The target is a carbohydrate-binding protein from Bacteroidota, possibly a single domain of it.

Target sequence: MDFGKKGAAGFTARVGTTHNSDVTMDVRLDRLTGPVIATVKVPLTGGDDRWETVKAEVKEKTTGVHDLYFIFNGKAAKDVMFFDYWTFLENN

Starting nanobody (VHH), numbered sequentially along the chain: QVQLVESGGGLVQAGDSLRVSCAGSGFTFRNYLMGWFRQAPGKEREFVASIYPRGRTNYADSVRGRFTISRDNAESMMYLQMNSLKPEDTAVYYCAASNVFSITGRGAELYAYWGQGTQVTVSS

Modelled complex:
């Protein structure tokens, strides 16, 4: 992912769960254990083809070319997660 | 118990096509990032292709345009259609699964679960 010189300001994703739980998704930079640049709460959407667009601010200015990792946390995270789409919003 | 079982490998001639399959069990298959890796004798294991739960795909440059990854979430199956096979495609092909995601799904370290592999041999 190339964030360019201006960097990313926001993060959006289409995610959901079939069970209510405290599931979050971290966006980590470069490695599975890399710094977290954004976190979103994953909504209860209730079905296989159901998800919502969620948004978060990117915590620190991130520029240049990076790998990104999306890590789900919480008791239900491994069972019922849907992750289909993401995008980043440039600064400005 | 997570299990991944590959099948469909074999001996073919250069230019032929072959389809390998992976059956997943013991996890909610439709929620996992799935991938194919391969390892030729004397080489490191390399990424071939990955597929997101909803069908977004990524391919190694060496196979792009020749190989097609797909999945059937209802049957918990993943497939790799390999067309225009070359001798350098000779390898053991591994199915892999992850409940952690990356943009490309290319890193082997991302995947916690692996099959035993199926041998694909392409003769000239």
């Amino acid at each position: 992912m190339d964030f360019g010189k201006k960097g990313a300001a926001g993060f959006t994703a289409r995610v959901g769960t079939t069970h209510n739980s405290d599931v979050t998704m971290d966006v980590r930079l470069d490695r599975l254990t890399g710094p977290v640049i954004a976190t979103v709460k994953v909504p209860l959407t209730g079905g296989d083809d159901r998800w919502e667009t969620v948004k978060a601010e990117v915590k620190e200015k991130t520029t240049g070319v990076h790998d990104l990792y999306f890590i789900f946390n919480g008791k239900a995270a491994k069972d019922v997660m849907f992750f289909d789409y993401w995008t980043f919003l440039e600064n400005n | 118990q997570v299990q991944l079982v590959e099948s469909g490998g074999g001996l073919v001639q250069a230019g032929d096509s072959l389809r390998v399959s992976c059956a997943g069990s013991g996890f909610t298959f439709r929620n996992y990032l799935m991938g194919w890796f391969r390892q030729a004798p004397g080489k490191e294991r390399e990424f071939v292709a990955s597929i997101y739960p909803r069908g977004r795909t990524n391919y190694a440059d060496s196979v792009r345009g020749r190989f097609t990854i797909s999945r059937d979430n209802a049957e918990s199956m993943m497939y790799l259609q390999m067309n225009s096979l070359k001798p350098e495609d000779t390898a053991v092909y591994y199915c892999a699964a992850s409940n952690v995601f990356s943009i490309t799904g290319r890193g082997a370290e991302l995947y916690a679960y692996w099959g035993q592999g199926t041998q694909v041999t392409v003769s000239s």

Nothing here has been tested experimentally: all structures and effects on binding are computed predictions.

The first step, I103P in the binder's CDR3, is predicted to improve binding. The isoleucine lies against target residues M1, L68, F70 and W86 and forms a backbone hydrogen bond with L68. Proline, which has no amide hydrogen to donate, loses that bond and keeps only the nonpolar contacts with L68 and W86. Its ring may compensate by holding the loop in a suitable shape. The variant becomes the parent sequence, the best design so far, on which further changes are made.

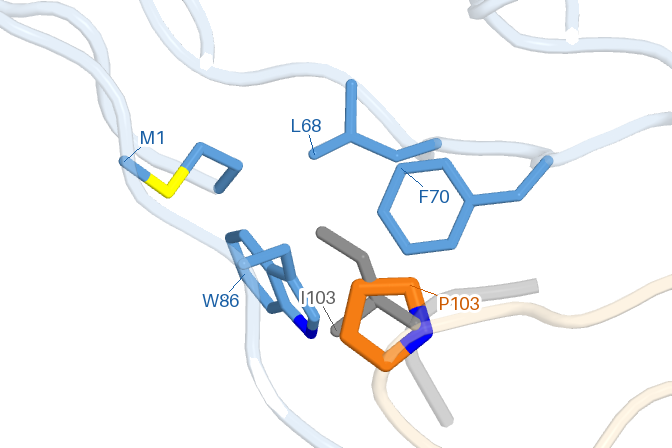
I103P beside target residues M1, L68, F70 and W86, with the old side chain gray, the new one orange and the target's residues blue. These views use one predicted model apiece and draw its polar contacts as dashes; the text goes by what most predictions agree on, which may be fewer bonds.

With Y52I in CDR2, the modelled interaction gets much weaker. In the parent sequence the tyrosine rests against F82 and D84 in a target loop, whereas the variant cannot be placed reliably on the target. A branched aliphatic side chain is probably a poor substitute for a flat ring here.

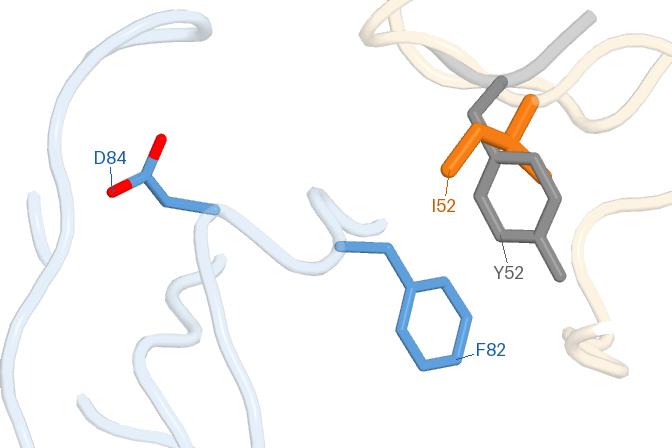
Y52I, shown with target residues F82 and D84.

S102R in CDR3 ranks far lower. The small serine sits against Y69 on a target strand, and with arginine no dependable binding arrangement emerges. There may be too little room for a long side chain where the loop runs so close to the strand.

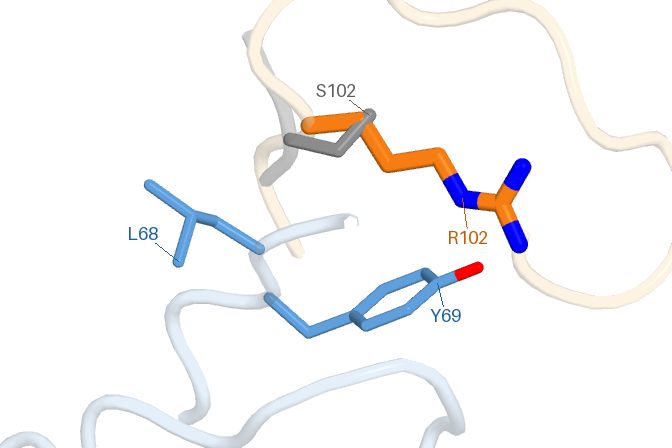
S102R laid onto the earlier design's pose, with target residues L68 and Y69.

The next step combines L33F + P103I, and the predicted effect is strongly negative. The binder's L33, in CDR1, has no consistent contact with the target, while P103 meets the target's L68 and W86. The variant's position is too uncertain to reveal new contacts. Reversing the earlier gain at 103 plausibly contributes, but its share cannot be separated from that of the bulkier residue at 33.

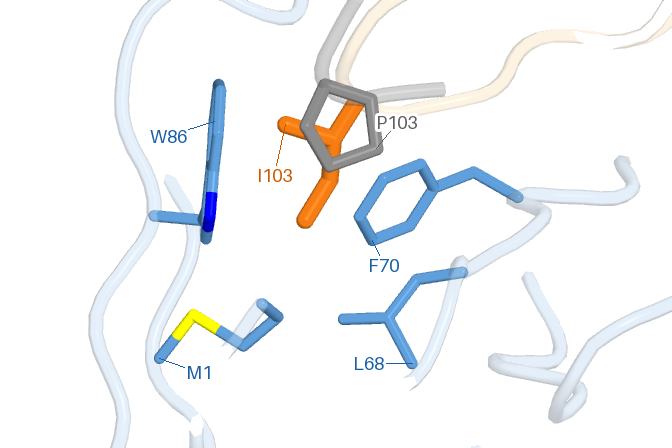
P103I among target residues M1, L68, F70 and W86.

E109R, a charge reversal in CDR3, is expected to give a much weaker binder. The glutamate lies against the target's L32 and hydrogen-bonds to its Y69; the arginine variant has no well-defined placement. A carboxylate readily accepts a hydrogen bond from a tyrosine hydroxyl, a role that arginine is unlikely to take over.

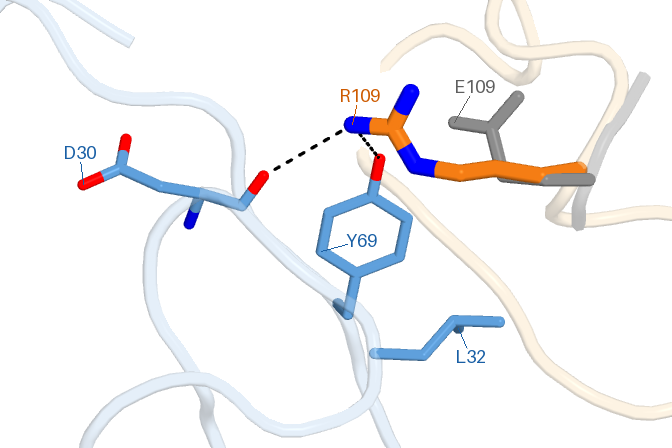
E109R with target residues D30, L32 and Y69.

Y52F + P53G, both in CDR2, ranks lower than the parent sequence. Phenylalanine keeps the tyrosine's contact with the target's F82 but not that with D84, and glycine gives up the proline's glancing contact with F82. Glycine could also loosen the loop, although this step alone cannot show which change is responsible.

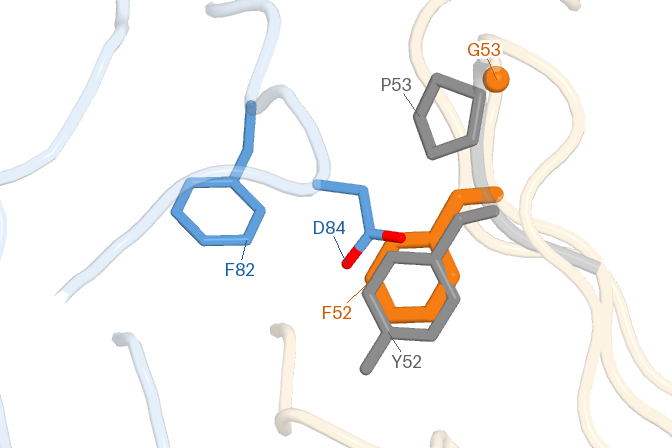
Y52F + P53G beside target residues F82 and D84.

For F101Y in CDR3, the predicted effect is large and negative. The phenylalanine nestles among the target's F70, F72 and F82, while its backbone hydrogen-bonds to that of F70. Adding just a hydroxyl leaves the complex without a reliable model, which suggests a snug, nonpolar site with no space or partner for a polar tip.

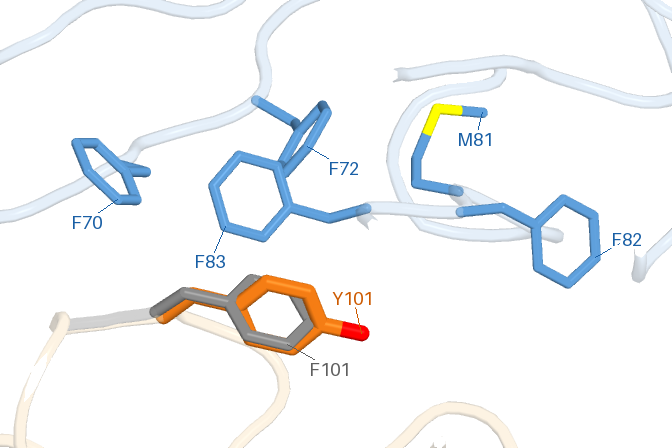
F101Y surrounded by target residues F70, F72, M81, F82 and F83.

Removing the same side chain, in F101G, is predicted to impair binding severely. Glycine could in principle still make the backbone hydrogen bond to the target's F70, but it offers nothing to the surrounding aromatic rings, and the variant finds no convincing position. The backbone bond alone seems insufficient to anchor the loop.

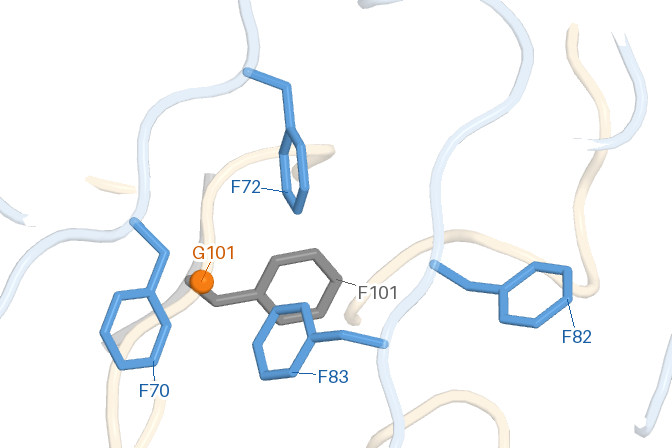
F101G with target residues F70, F72, F82 and F83.

G55N + F101M also ranks far lower. G55 in CDR2 makes no lasting target contact, whereas methionine replaces the ring held among the target's F70, F72 and F82, and the resulting complex is poorly defined. A flexible hydrophobic chain may not reproduce the fit of a flat ring. This agrees with the other changes at 101, though a cost from G55N cannot be excluded.

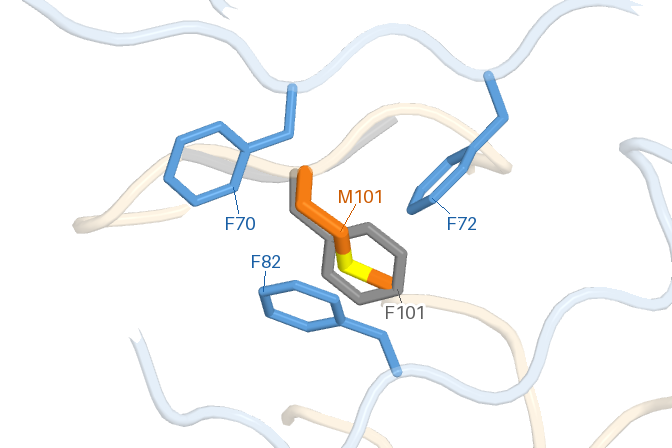
F101M beside target residues F70, F72 and F82.

The modelled interaction becomes much weaker with S102M. As with arginine, the serine's contact with the target's Y69 gives way to an uncertain placement of the whole binder. Since a neutral and a charged replacement fare alike, their length is a likelier explanation than charge, although both also remove the serine hydroxyl.

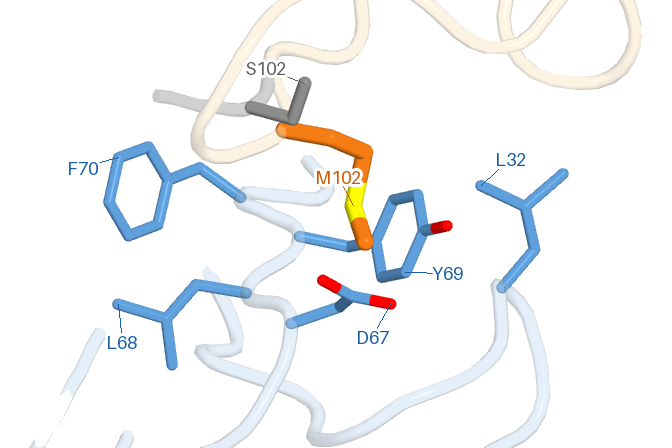
S102M laid onto the earlier design's pose, with target residues L32, D67, L68, Y69 and F70.

R54L in CDR2 is expected to be a weaker binder. The arginine forms a salt bridge with the target's D49 and lies along F83 and D84. Leucine retains the D84 contact and reaches the target's W51, but loses both the salt bridge and F83. Between two acidic residues, a new hydrophobic contact apparently does not make up for the positive charge.

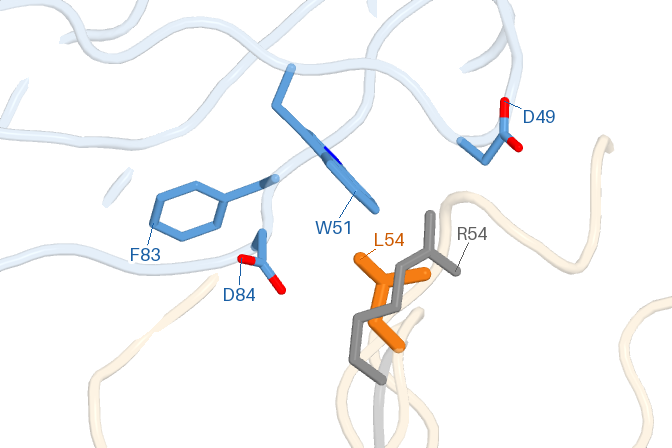
R54L with target residues D49, W51, F83 and D84.

Y52N has a strongly negative predicted effect. Asparagine can form hydrogen bonds but lacks the broad face that tyrosine presents to the target's F82 and D84, and no trustworthy arrangement is found for the variant. Together with Y52I, this points to the aromatic ring as the feature that matters. The parent sequence still carries only I103P.

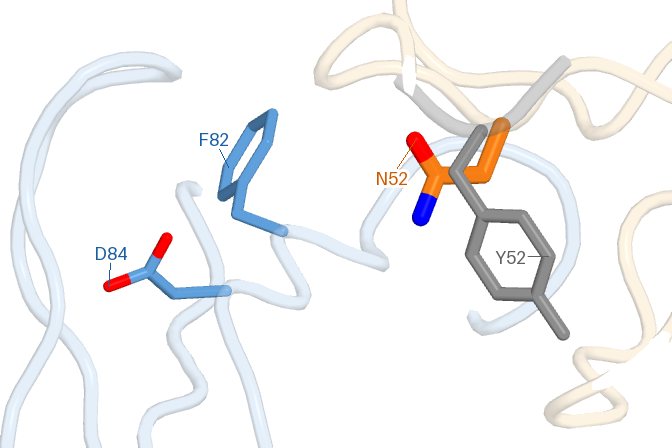
Y52N next to target residues F82 and D84.

With G55A + L110M, the modelled interaction gets stronger. In CDR2, alanine brushes the target's D84, where glycine had no regular contact. In CDR3, methionine lies against the target's Y69, as leucine did. The added methyl group may steady CDR2, or the more flexible methionine may fit the tyrosine ring better, but neither change is tested alone. Both enter the parent sequence.

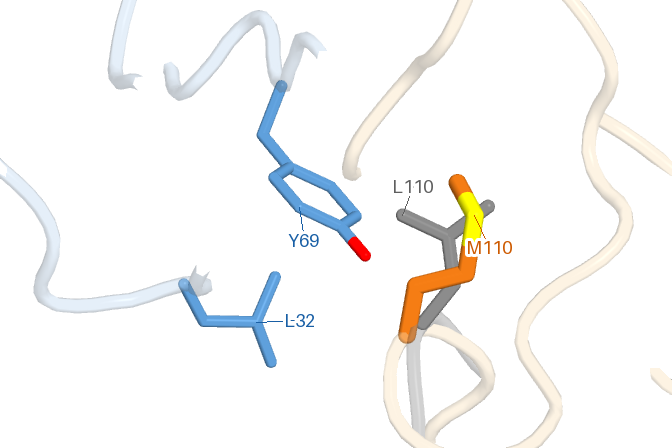
L110M with target residues L32 and Y69.

Y52F, now made by itself, is predicted to improve binding. The tyrosine in this parent sequence touches the target's F82, D84 and W86, and phenylalanine keeps only D84. The surroundings shift too: the binder's Y32 gains a hydrogen bond to the backbone of target K78, and its R56 gains a salt bridge with D84. Meanwhile the binder's N31 leaves target M81, and R54 loses its contact and backbone hydrogen bond with D84.

The benefit may therefore come from this rearrangement, with the ring retained and the hydroxyl dispensable. The earlier result for Y52F + P53G could reflect the glycine or the different parent sequence. Y52F is carried forward.

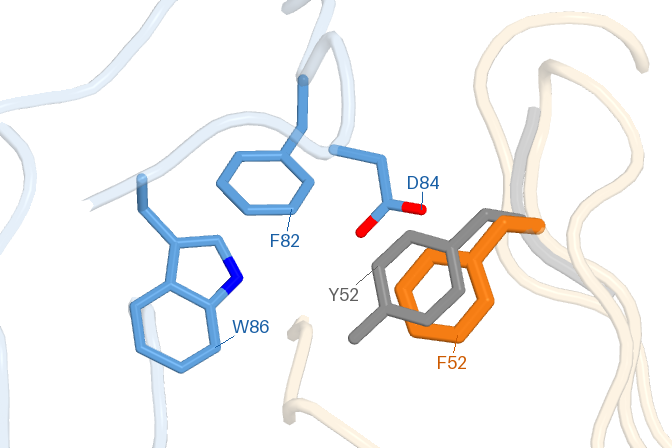
Y52F with target residues F82, D84 and W86.

P53R in CDR2 ranks far lower. Where proline only grazes the target's F82, arginine forms salt bridges with D48 and D49, and the binder's S102 gains a hydrogen bond to the backbone of target L68. However, R54 loses the target's F83, and F101 loses its F72. The new charge pairs seem to come at the expense of nonpolar packing, perhaps because proline supports the shape of CDR2, which would also fit the result with glycine.

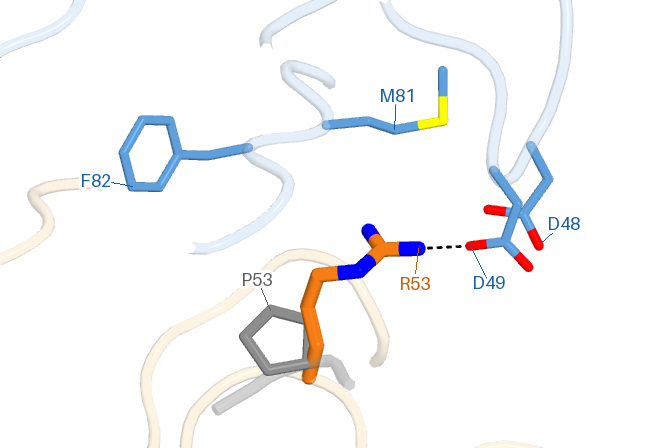
P53R with target residues D48, D49, M81 and F82.

T57A in CDR2 leaves predicted binding essentially unchanged. Neither threonine nor alanine makes a persistent contact with the target, so trimming this side chain appears to matter little. The parent sequence keeps its threonine.

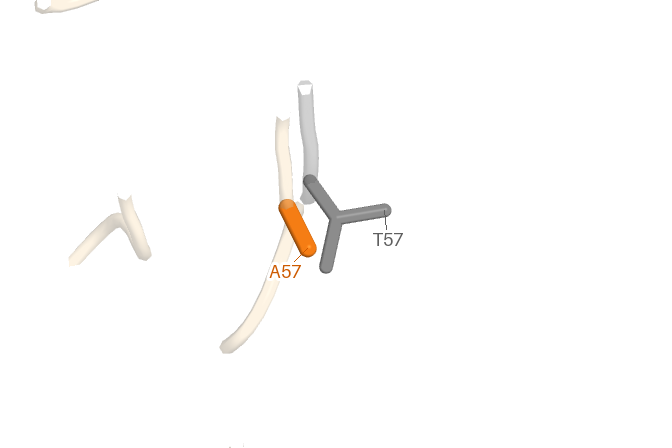
T57A, with no target residue close enough to be drawn.

Restoring isoleucine in CDR3 through P103I alone is predicted to impair binding greatly. Both residues contact the target's L68 and W86, and the only loss is elsewhere, in the salt bridge from the binder's R54 to target D49. The local contacts do not explain so large an effect. The preference for proline nevertheless matches the first step, and may reflect how it positions the loop.

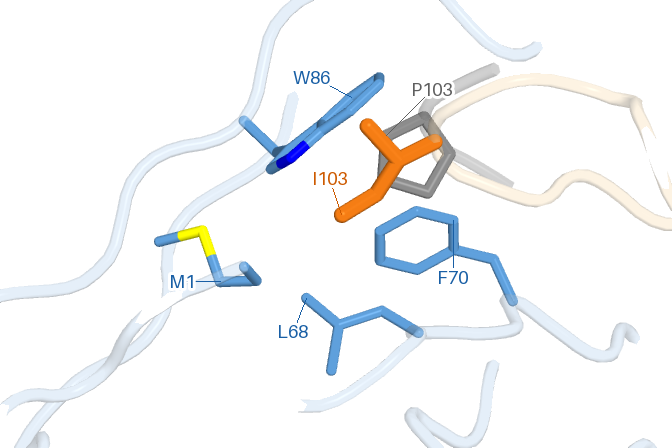
P103I beside target residues M1, L68, F70 and W86.

Y32D in CDR1 is expected to be a much weaker binder. The tyrosine hydrogen-bonds to the backbone of the target's K78, while the shorter aspartate makes no stable contact. The binder's R30 also stops resting against target D48, and R56 loses its salt bridge with D84. New contacts from F52 to target W86 and from R54 to target W51 and the D84 backbone do not compensate. The tyrosine's reach probably helps to orient the binder.

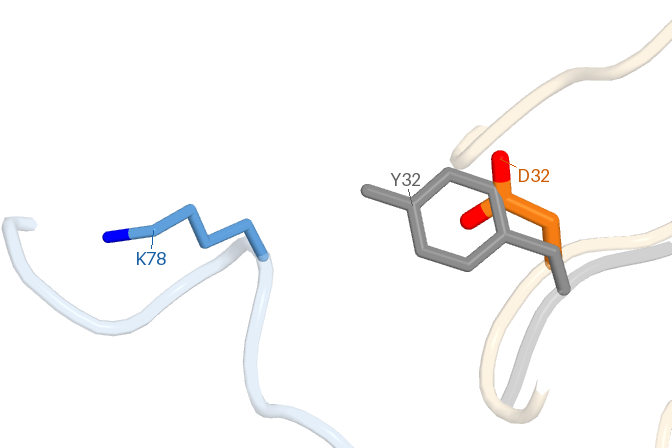
Y32D near target residue K78.

N99D in CDR3 has a large negative predicted effect. Asparagine lightly touches the target's F72, A77 and K78, whereas aspartate keeps only the faint F72 contact and forms no salt bridge with the lysine. R54 gains a contact with target W51 and R56 one with D84, but the hydrogen bond from the binder's Y32 to the K78 backbone disappears. As the two side chains are similar in size, the likely cause is the new charge or the loss of the amide's hydrogen-bond donor.

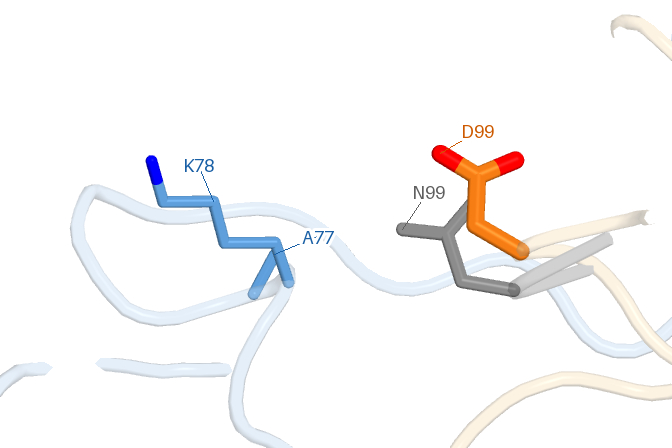
N99D with target residues A77 and K78.

The best design overall is thus the parent sequence carrying Y52F + G55A + I103P + L110M. It ranks far higher than the starting nanobody, and its interface is modelled with confidence.

Final sequence: QVQLVESGGGLVQAGDSLRVSCAGSGFTFRNYLMGWFRQAPGKEREFVASIFPRARTNYADSVRGRFTISRDNAESMMYLQMNSLKPEDTAVYYCAASNVFSPTGRGAEMYAYWGQGTQVTVSS

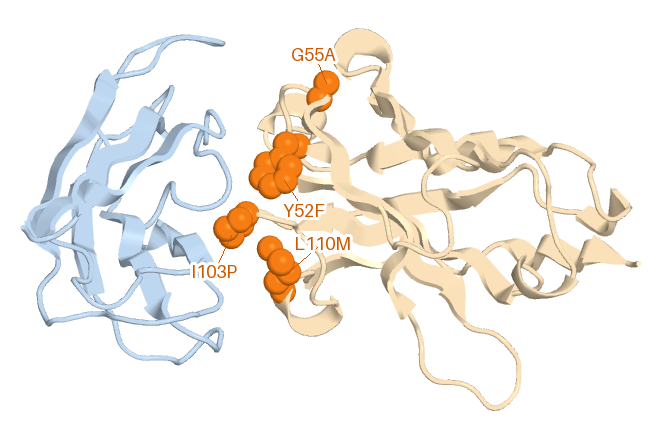
The whole final complex, with the target pale blue, the binder pale orange and the side chains that differ from the start as orange spheres.

Against this target, the predictions favor a CDR3 fitted closely to the strand from L68 to F72. The binder needs phenylalanine at 101, set among the target's F70, F72 and F82 and tied to the F70 backbone. Around it, V100 meets target I71, a small serine at 102 meets Y69, and proline at 103 meets L68 and W86. Target Y69 also takes a hydrogen bond from glutamate at 109 and a nonpolar contact from methionine at 110, whose benefit is seen only together with alanine at 55.

Outside CDR3, the models favor positive charges facing the target's acidic loops, with the binder's R30 paired to D48, R54 to D49 and R56 to D84. They also prefer an aromatic ring at 52, best as phenylalanine, proline at 53, and a tyrosine at 32 that reaches the backbone of target K78.

The changes they disfavor are replacements of F101, long side chains at 102, a return to isoleucine at 103, arginine at 109, aspartate at 32 or 99, and loss of the ring at 52 or the charge at 54. Extra salt bridges, as with arginine at 53, are not expected to help when the existing aromatic packing is disturbed.